# Design review: a minibinder against a Moorena SET domain protein

The starting design is an 84-residue minibinder that rests three helices and an extended loop against a SET domain-containing protein from an unclassified Moorena.

Target sequence, possibly one domain of the protein: MINYLSHVSVVKTHNKGKGVFADKKFDVGEIVLVGKPVAKSPERTWQTLQLDINTHVRMDEPFELVNHSCDPNCGIKLNEFNGYSLVAMKEIIQGEEVTFDYCMSEWISIAVPNCNCQSNICRGSINGGKFLSDQILEKYRGLLAPYYAKLVNIQLSDQLK

Starting binder sequence: NDDDDNTNGRGPMSPVTFARRLRAALSKAIPDAVPILLESYTNEARGGLRDAKADPDLTDDERREAVRTYQDLLAELRRAQEAQ

Co-folded model of the target and the binder:
Amino acid sequence: MINYLSHVSVVKTHNKGKGVFADKKFDVGEIVLVGKPVAKSPERTWQTLQLDINTHVRMDEPFELVNHSCDPNCGIKLNEFNGYSLVAMKEIIQGEEVTFDYCMSEWISIAVPNCNCQSNICRGSINGGKFLSDQILEKYRGLLAPYYAKLVNIQLSDQLK
Amino acid sequence: NDDDDNTNGRGPMSPVTFARRLRAALSKAIPDAVPILLESYTNEARGGLRDAKADPDLTDDERREAVRTYQDLLAELRRAQEAQ
């Protein structure tokens, strides 16, 4: 069994409640945080993460406390614990908040109905991966939940087969 | 309230923050999300009501306020579900 060490801290933020912050620099491609499921939920709630079309889980802390951003610094990848790991998609400096786009895992997203990420490209209301533009989906290639292949197959692969 | 009012994530929230998020969600959610959102918020409000009634760390005033807030939320959610 591989042990993953976490170099992040939970901090109360000024205007977003709690957040998860980097305790060191992360280079592109580094695993920032390993999330492990702690409970299966029969239905989507604002606290669950979606692993498959009908599979929703509560992730352990601190992963559960990672906030959404429309301009995130992490993507997600499925891990050996049947959860998600956050992988740096850009350099993250020490003290920077760790974020991912919730639309990377949530086909229909309900946790952030009024986004306050304050990025220049903020989408306002976060509705789920179903509603991401093709440009954003391409930007996130390789960093989206794998089950999306079952749902966006026509949009992403059908042009070529 | 301003300092504690906002989360861009899945962290725990006060009953007041819950009410504000519900109102925002009902006004801004896309049609496909509405049924899921209503069910999820109803389940969370029921849990919040149950927890507020039983929480030994609340003062009597805090308990009454939390209970009233969740009861009001559940009434609002019931009306929204009936309009579906």
């Amino acid at each position: 069994m591989i042990n993953y060490l976490s170099h992040v801290s939970v901090v109360k933020t000024h205007n977003k409640g709690k957040g998860v912050f980097a305790d060191k620099k992360f280079d592109v491609g580094e695993i920032v945080l390993v999330g492990k499921p702690v409970a299966k939920s029969p239905e989507r709630t604002w606290q669950t993460l979606q692993l498959d079309i009908n599979t929703h889980v509560r992730m352990d802390e601190p992963f559960e406390l990672v906030n959404h951003s429309c301009d995130p610094n992490c993507g997600i990848k499925l891990n050996e614990f049947n959860g998600y790991s956050l992988v740096a998609m850009k350099e993250i400096i020490q003290g920077e908040e760790v974020t991912f786009d919730y639309c990377m895992s949530e086909w229909i997203s309900i946790a952030v109905p009024n986004c306050n990420c304050q990025s220049n490209i903020c989408r306002g209301s976060i509705n789920g991966g179903k509603f991401l533009s093709d440009q954003i989906l391409e930007k996130y290639r390789g960093l989206l939940a794998p089950y999306y292949a079952k749902l966006v197959n026509i949009q992403l692969s059908d042009q070529l087969k | 309230n301003d300092d504690d009012d906002n989360t861009n994530g899945r962290g725990p929230m006060s009953p007041v923050t819950f009410a504000r998020r519900l109102r925002a969600a009902l006004s801004k959610a896309i049609p496909d999300a509405v049924p899921i959102l209503l069910e999820s918020y109803t389940n969370e409000a029921r849990g919040g009501l149950r927890d507020a009634k039983a929480d030994p760390d609340l003062t009597d005033d805090e308990r009454r306020e939390a209970v009233r807030t969740y009861q009001d939320l559940l009434a609002e959610l019931r009306r929204a579900q009936e309009a579906q």

In the binder's loop, Asn8 pairs with the backbone of target His68, and Arg10 lies against target Gln47, Leu49 and Tyr102. Binder Met13, Phe18, Tyr41 and Glu44 gather around target Trp46, while the second helix runs past target Pro113, Asn114 and Phe131.

All structures and binding outcomes here are predictions from a modelled interface, not measurements. Each trial changes the parent sequence, meaning the best design so far, and is compared with it.

## Trial 1

Binder arginine 10 changes to phenylalanine. This loop arginine touches target Gln47, Leu49 and Tyr102, hydrogen-bonds to the Thr48 backbone and forms a salt bridge with Glu106. The variant is predicted to bind less tightly than the parent sequence and is dropped. No reliable pose emerges. A phenyl ring offers neither the charge nor the hydrogen-bond donors of arginine, which probably explains the loss.

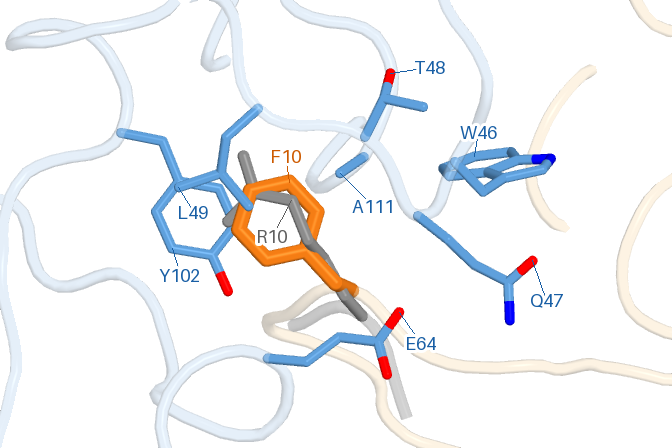
Arginine 10 (gray) to phenylalanine (orange), with target Gln47, Thr48, Leu49 and Tyr102 in blue. Each close-up shows one of several predicted models, with close polar atoms joined by dashes; the discussion ignores those that don't recur across predictions.

## Trial 2

Binder glycine 11, a loop residue that only grazes target Leu65, changes to aspartate. The predicted effect is that binding gets stronger, and Asp11 joins the parent sequence. It hydrogen-bonds to the backbone of target Lys18, while binder Lys28, Ile30 and Leu37 gain contacts with target Asn114, Asn127 and Ile110, respectively. A new hydrogen bond and a less flexible backbone may together steady the loop.

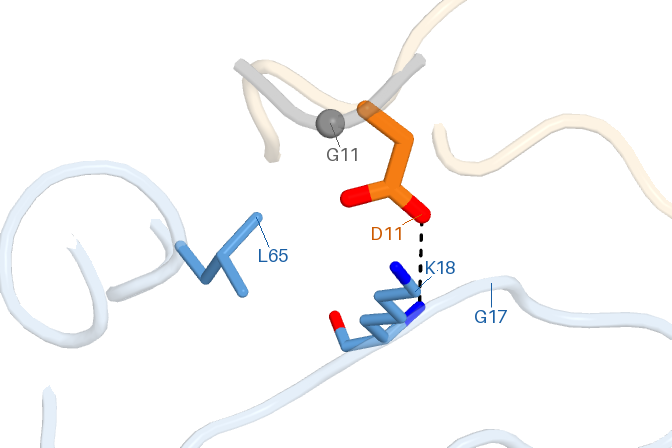
Glycine 11 to aspartate, with target Gly17, Lys18 and Leu65.

## Trial 3

Binder lysine 28 changes to leucine in the second helix, where the lysine rests against target Asn114 and hydrogen-bonds to it. The computed result is weaker binding to the target, so Lys28 stays. The variant cannot be placed with confidence. Leucine suits a helix, but its side chain cannot hydrogen-bond, a likely drawback beside an asparagine.

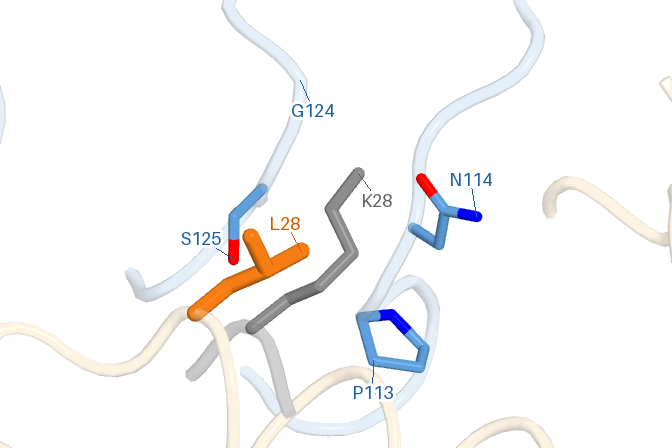
Lysine 28 to leucine, with target Pro113, Asn114 and Ser125.

## Trial 4

Binder arginine 10 changes to tyrosine. In the current parent sequence, this residue touches target Leu49 and makes hydrogen bonds with target Trp46, Gln47, Thr48 and Tyr102. The modelled complex is far less tight than that of the parent sequence, and the change is discarded. There is no trustworthy pose to inspect. Both aromatic replacements lose ground, suggesting that a rigid ring, even with a hydroxyl, cannot stand in for arginine's flexible, charged side chain.

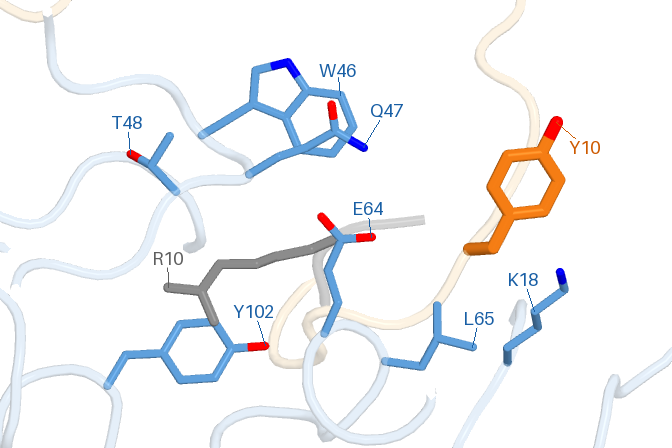
Arginine 10 to tyrosine, laid onto the earlier pose, with target Trp46, Gln47, Thr48 and Tyr102.

## Trial 5

Two binder changes come together: lysine 28 to leucine and aspartate 51 to lysine. Lys28 bonds to target Asn114, whereas Asp51, in the third helix, has no consistent partner. The expected effect is that binding gets much weaker, and neither change is kept. The binding geometry is unresolved. Leu28 alone costs less, so the charge reversal at 51 appears to add harm in this pairing, though the contacts do not say why.

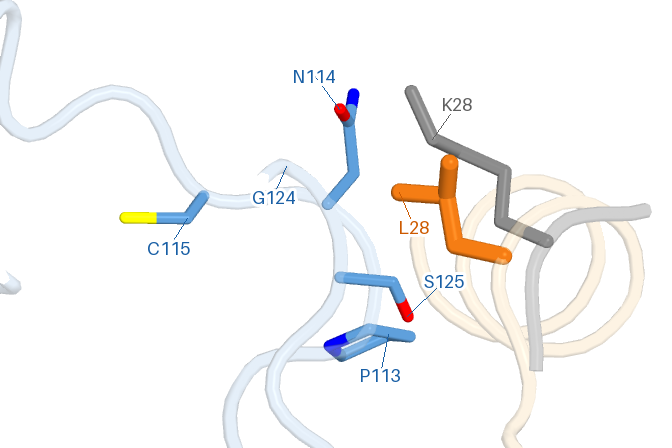
Lysine 28 to leucine, laid onto the earlier pose, with target Pro113, Asn114 and Cys115.

## Trial 6

Binder isoleucine 30 changes to tyrosine. This second-helix residue sits against target Asn127 and Phe131, and its backbone hydrogen-bonds to Asn127. The computation gives weaker binding, so Ile30 remains. Tyr30 still touches target Phe131 but loses both interactions with Asn127. The larger ring may hold the helix away from that residue.

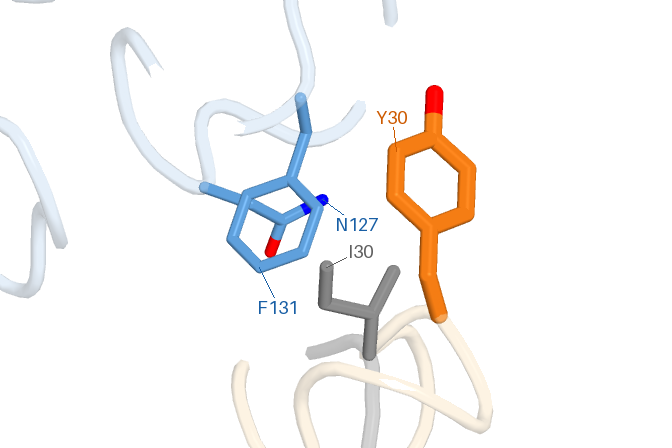
Isoleucine 30 to tyrosine, with target Asn127 and Phe131.

## Trial 7

Binder aspartate 11, which hydrogen-bonds to the backbone of target Lys18, changes to lysine. The variant is predicted to bind less tightly than the parent sequence, which keeps Asp11. Its placement is uncertain. A lysine side chain cannot accept a hydrogen bond from the backbone, and it may also be repelled by target Lys18.

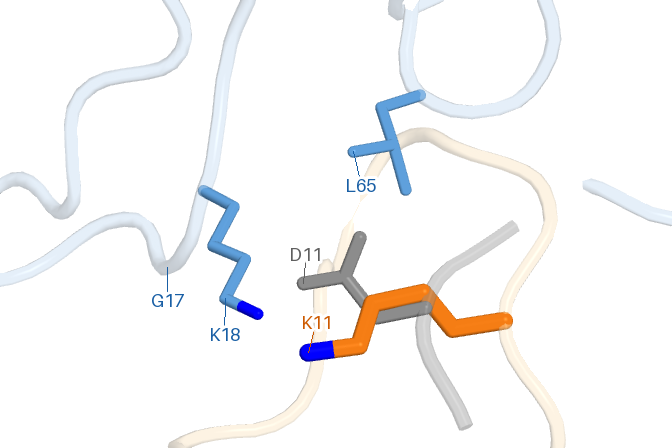
Aspartate 11 to lysine, with target Gly17, Lys18 and Leu65.

## Trial 8

Binder serine 40, which touches target Ile110 from the third helix, changes to isoleucine. The predicted effect is that binding gets weaker, and Ser40 stays. Ile40 reaches both target Ile108 and Ile110, but binder Ile30 loses its packing with target Asn127, and binder Leu37 and Tyr41 lose contacts with target Ile110. The added bulk seems to gain a local hydrophobic contact at its neighbours' expense.

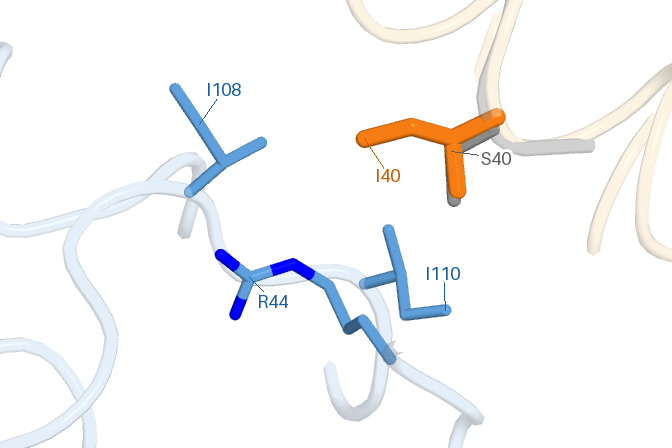
Serine 40 to isoleucine, with the old binder laid onto the new pose beside target Arg44, Ile108 and Ile110.

## Trial 9

Binder asparagine 8 changes to leucine. This loop residue hydrogen-bonds to the backbones of target His68 and Asn116 and lies against target Cys115 and Asn116. Computed binding is far weaker, so the change is dropped. No dependable pose is found. Leucine is similar in size but lacks the amide, so it probably leaves the target's backbone groups without a polar partner.

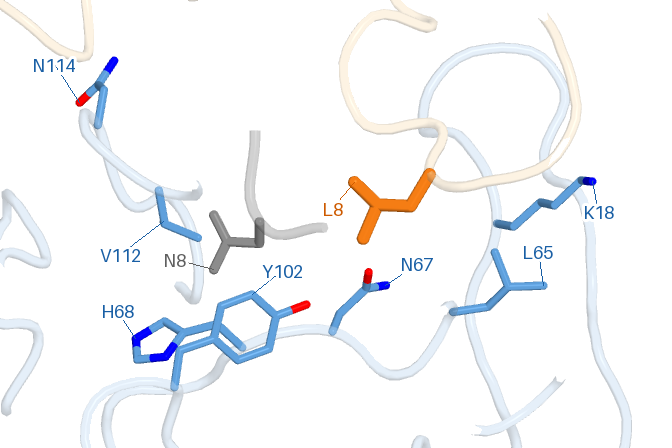
Asparagine 8 to leucine, laid onto the earlier pose, with target Asn67, His68 and Asn114.

## Trial 10

Binder glutamate 44, which leans on target Trp46 from the third helix, changes to aspartate. The complex is predicted to be much less tight than that of the parent sequence, and Glu44 is retained. The variant has no well-defined placement. With the charge unchanged, shorter reach or aspartate's poorer fit in helices may be responsible, but the contacts do not explain so large a loss.

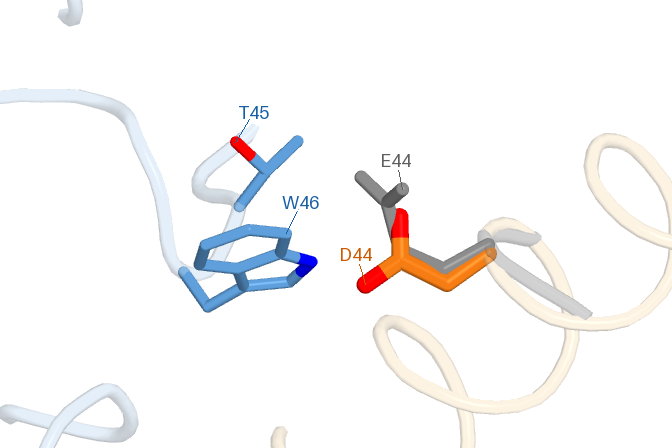
Glutamate 44 to aspartate, laid onto the earlier pose, with target Thr45 and Trp46.

## Trial 11

Binder asparagine 6 changes to serine. From the first helix, the asparagine touches target Lys16 and hydrogen-bonds to target Asn67 and the Lys18 backbone. The expected effect is that binding gets weaker, so Asn6 stays. The new contacts cannot be assigned reliably. Serine is also polar, but may be too short to bridge these partners.

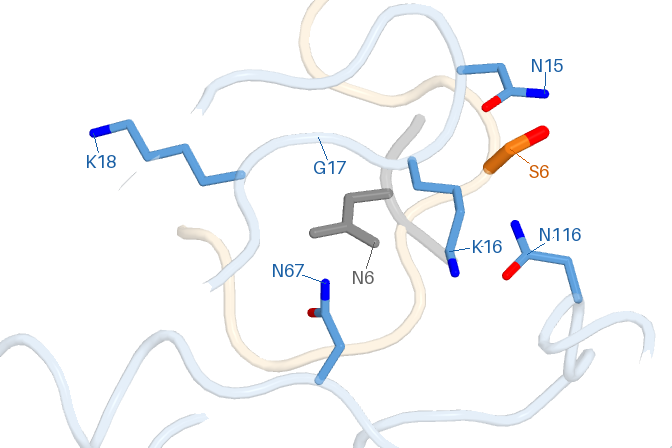
Asparagine 6 to serine, with target Lys16, Lys18 and Asn67.

## Trial 12

Binder lysine 28, the hydrogen-bond partner of target Asn114, changes to threonine. The computed outcome is weaker binding, and the parent sequence stands. Thr28 bonds to the backbone of target Pro113 and binder Glu44 gains a bond to target Thr45, but binder Ile30 loses its bond to target Asn127. Taken with the leucine result, this suggests that the position favors a long side chain with a polar or charged tip.

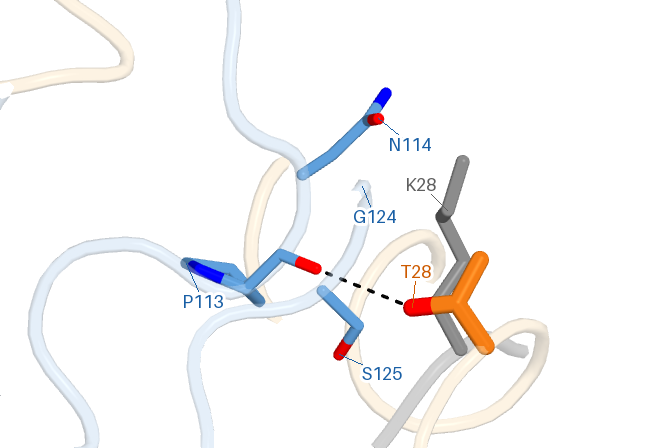
Lysine 28 to threonine, with target Pro113 and Asn114.

## Trial 13

Binder glutamate 39 changes to arginine in the third helix. The glutamate has no lasting contact in the parent sequence, though it lies near target Glu43 in the starting design. The variant is predicted to bind more tightly than the parent sequence and replaces it. Arg39 forms a salt bridge with target Glu43, and binder Ile36 gains contact with target Arg44 and Ile110. Pairing opposite charges probably outweighs the hydrogen bonds lost at binder Ile30 and Tyr41.

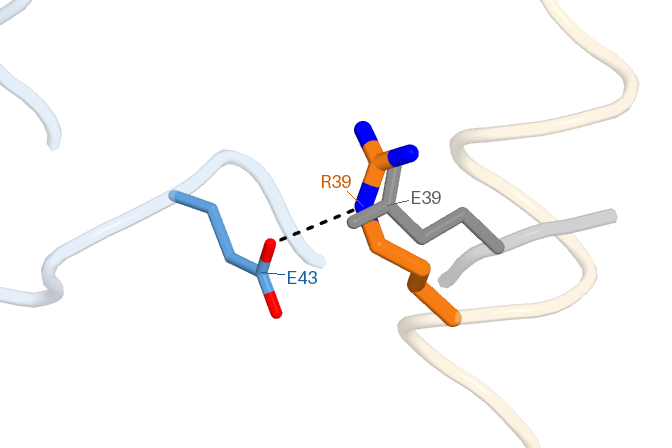
Glutamate 39 to arginine, with target Glu43.

## Trial 14

The binder takes two changes: valine 34 to proline and tyrosine 41 to tryptophan. Val34, in the loop before the third helix, has no regular target contact, and Tyr41, within that helix, only brushes target Trp46. The predicted effect is that binding gets much stronger, and both changes are carried forward.

The binder shifts, with Pro34 meeting target Ile154 and Trp41 meeting target Ile108. Binder Pro12 gains contact with target Trp46, and binder Phe18 with target Arg44 and Thr45. Binder Asp11 and Ala25 leave target Lys18 and Pro113, respectively. Proline may stiffen the loop while tryptophan covers more hydrophobic surface, but neither change is tested alone, so the gain belongs to the pair.

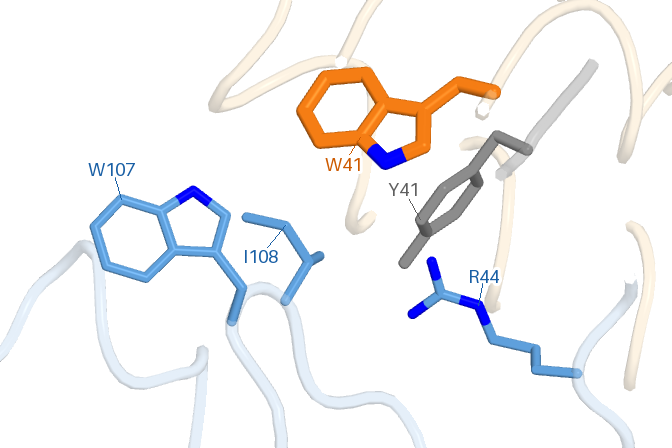
Tyrosine 41 to tryptophan, with the old binder laid onto the new pose beside target Arg44, Trp107 and Ile108.

## Trial 15

Binder arginine 10 changes to aspartate. The arginine still lies against target Gln47, Leu49 and Tyr102, bonding to Tyr102 and the Thr48 backbone. The computation gives weaker binding, so Arg10 stays. Asp10 finds no stable partner, the pose moves, and binder Asn8 trades target His68 and Cys115 for Leu65. As with the aromatic replacements, arginine's reach and hydrogen-bond donors seem to be missed, here with consequences along the loop.

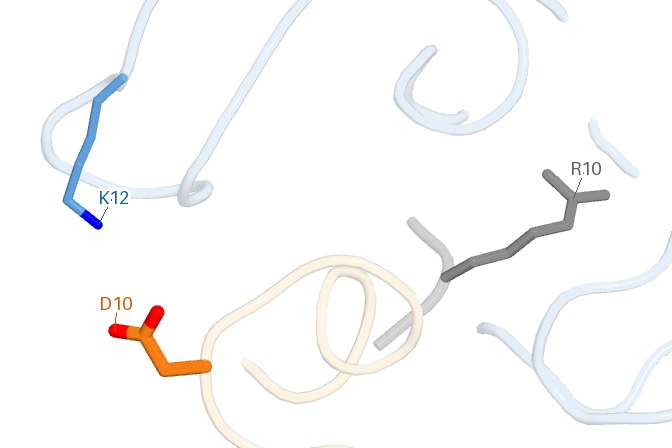
Arginine 10 to aspartate, with the old binder laid onto the new pose beside target Lys12.

## Trial 16

Binder isoleucine 36, which touches target Ile53 from the third helix, changes to valine. The variant is predicted to bind about as tightly as the parent sequence, which keeps Ile36. Val36 holds the same contact, and binder Arg50 gains a salt bridge with target Glu43. The smaller branched side chain appears sufficient here.

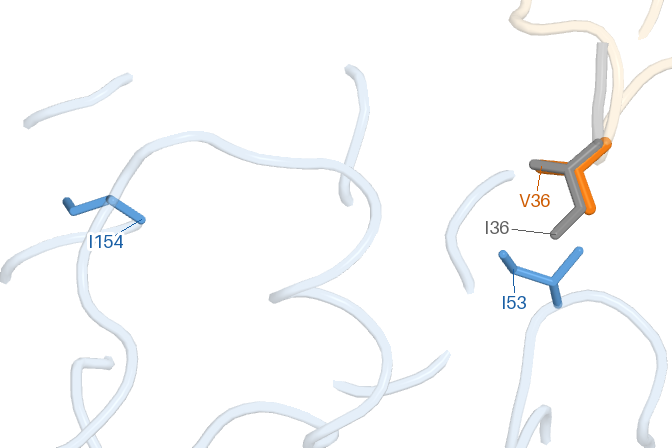
Isoleucine 36 to valine, with target Ile53 and Ile154.

## Trial 17

Binder leucine 26, which meets target Ile108 from the second helix, changes to isoleucine. The expected effect is that binding gets neither appreciably stronger nor weaker, and Leu26 stays. Ile26 preserves the contact. Small rearrangements seem to cancel: binder Arg21 and Ala25 gain target Ile110 and Ile108, for example, while binder Asp32 and Pro34 lose target Lys130 and Ile154.

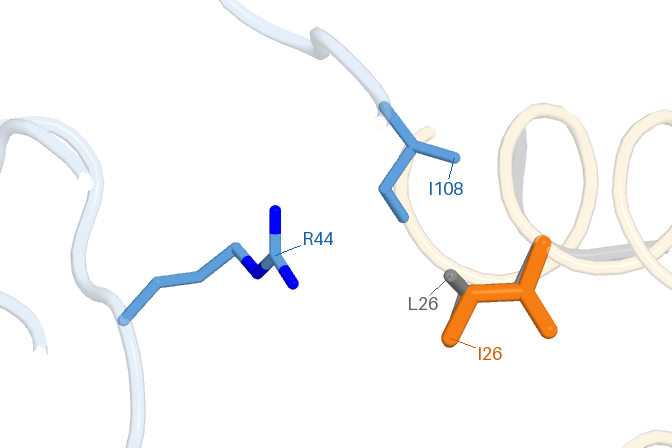
Leucine 26 to isoleucine, with target Arg44 and Ile108.

## Trial 18

Binder glutamate 44 changes to tryptophan. The glutamate now lies against target Glu43 and Arg44, forming a salt bridge with that arginine and a hydrogen bond to its backbone. Computed binding is weaker, and the change is dropped. Trp44 touches target Arg44 and His56 but makes neither polar interaction. Among other shifts, binder Ser40 gains a bond to target Asn54 and binder Arg10 loses one to target Tyr102. The larger surface apparently does not repay the lost charge pairing.

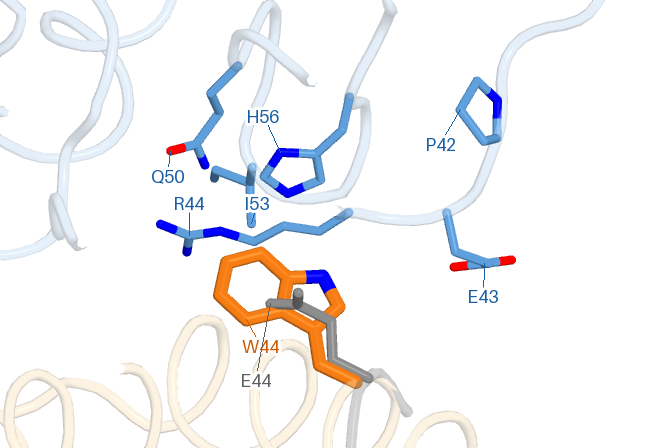
Glutamate 44 to tryptophan, with target Glu43, Arg44 and His56.

## The resulting design

The best design is the one from trial 14, predicted to bind far more tightly than the start, with a confidently modelled interface. It carries glycine 11 to aspartate, valine 34 to proline, glutamate 39 to arginine and tyrosine 41 to tryptophan.

Final binder sequence: NDDDDNTNGRDPMSPVTFARRLRAALSKAIPDAPPILLRSWTNEARGGLRDAKADPDLTDDERREAVRTYQDLLAELRRAQEAQ

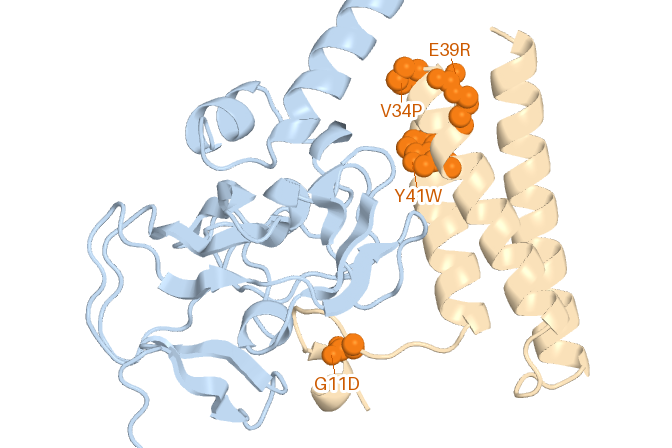
The final complex, with the target pale blue, the binder pale orange and the side chains that differ from the start as orange spheres.

## What this target wants from a binder

The predictions favor a polar binder loop that bonds to the target's backbone, with an amide at Asn8 for target His68 and Asn116, and a long positive side chain at Arg10 beside target Thr48 and Tyr102. They also prefer binder Asn6, Ile30, Lys28 and Glu44 to the replacements tried, although only Glu44 among these is tested after the pose shifts. Binder Asp11 and Arg39 help when introduced, but their new contacts are absent from the final pose, so their continued value is uncertain.

Hydrophobic contacts carry much of the remaining modelled interface. Binder Pro12, Met13 and Phe18 surround target Trp46, and binder Leu26, Ala29 and Trp41 cover target Ile108. Pro34 and Trp41 are favored as a pair, while binder positions 26 and 36 tolerate a similar aliphatic side chain.

The predictions argue against aromatic or acidic residues at binder position 10, lysine at 11, added bulk at 30 or 40, and shorter side chains at 6, 28 or 44. Most consistently, they favor keeping a polar side chain that already has a bonding partner over exchanging it for a hydrophobic one.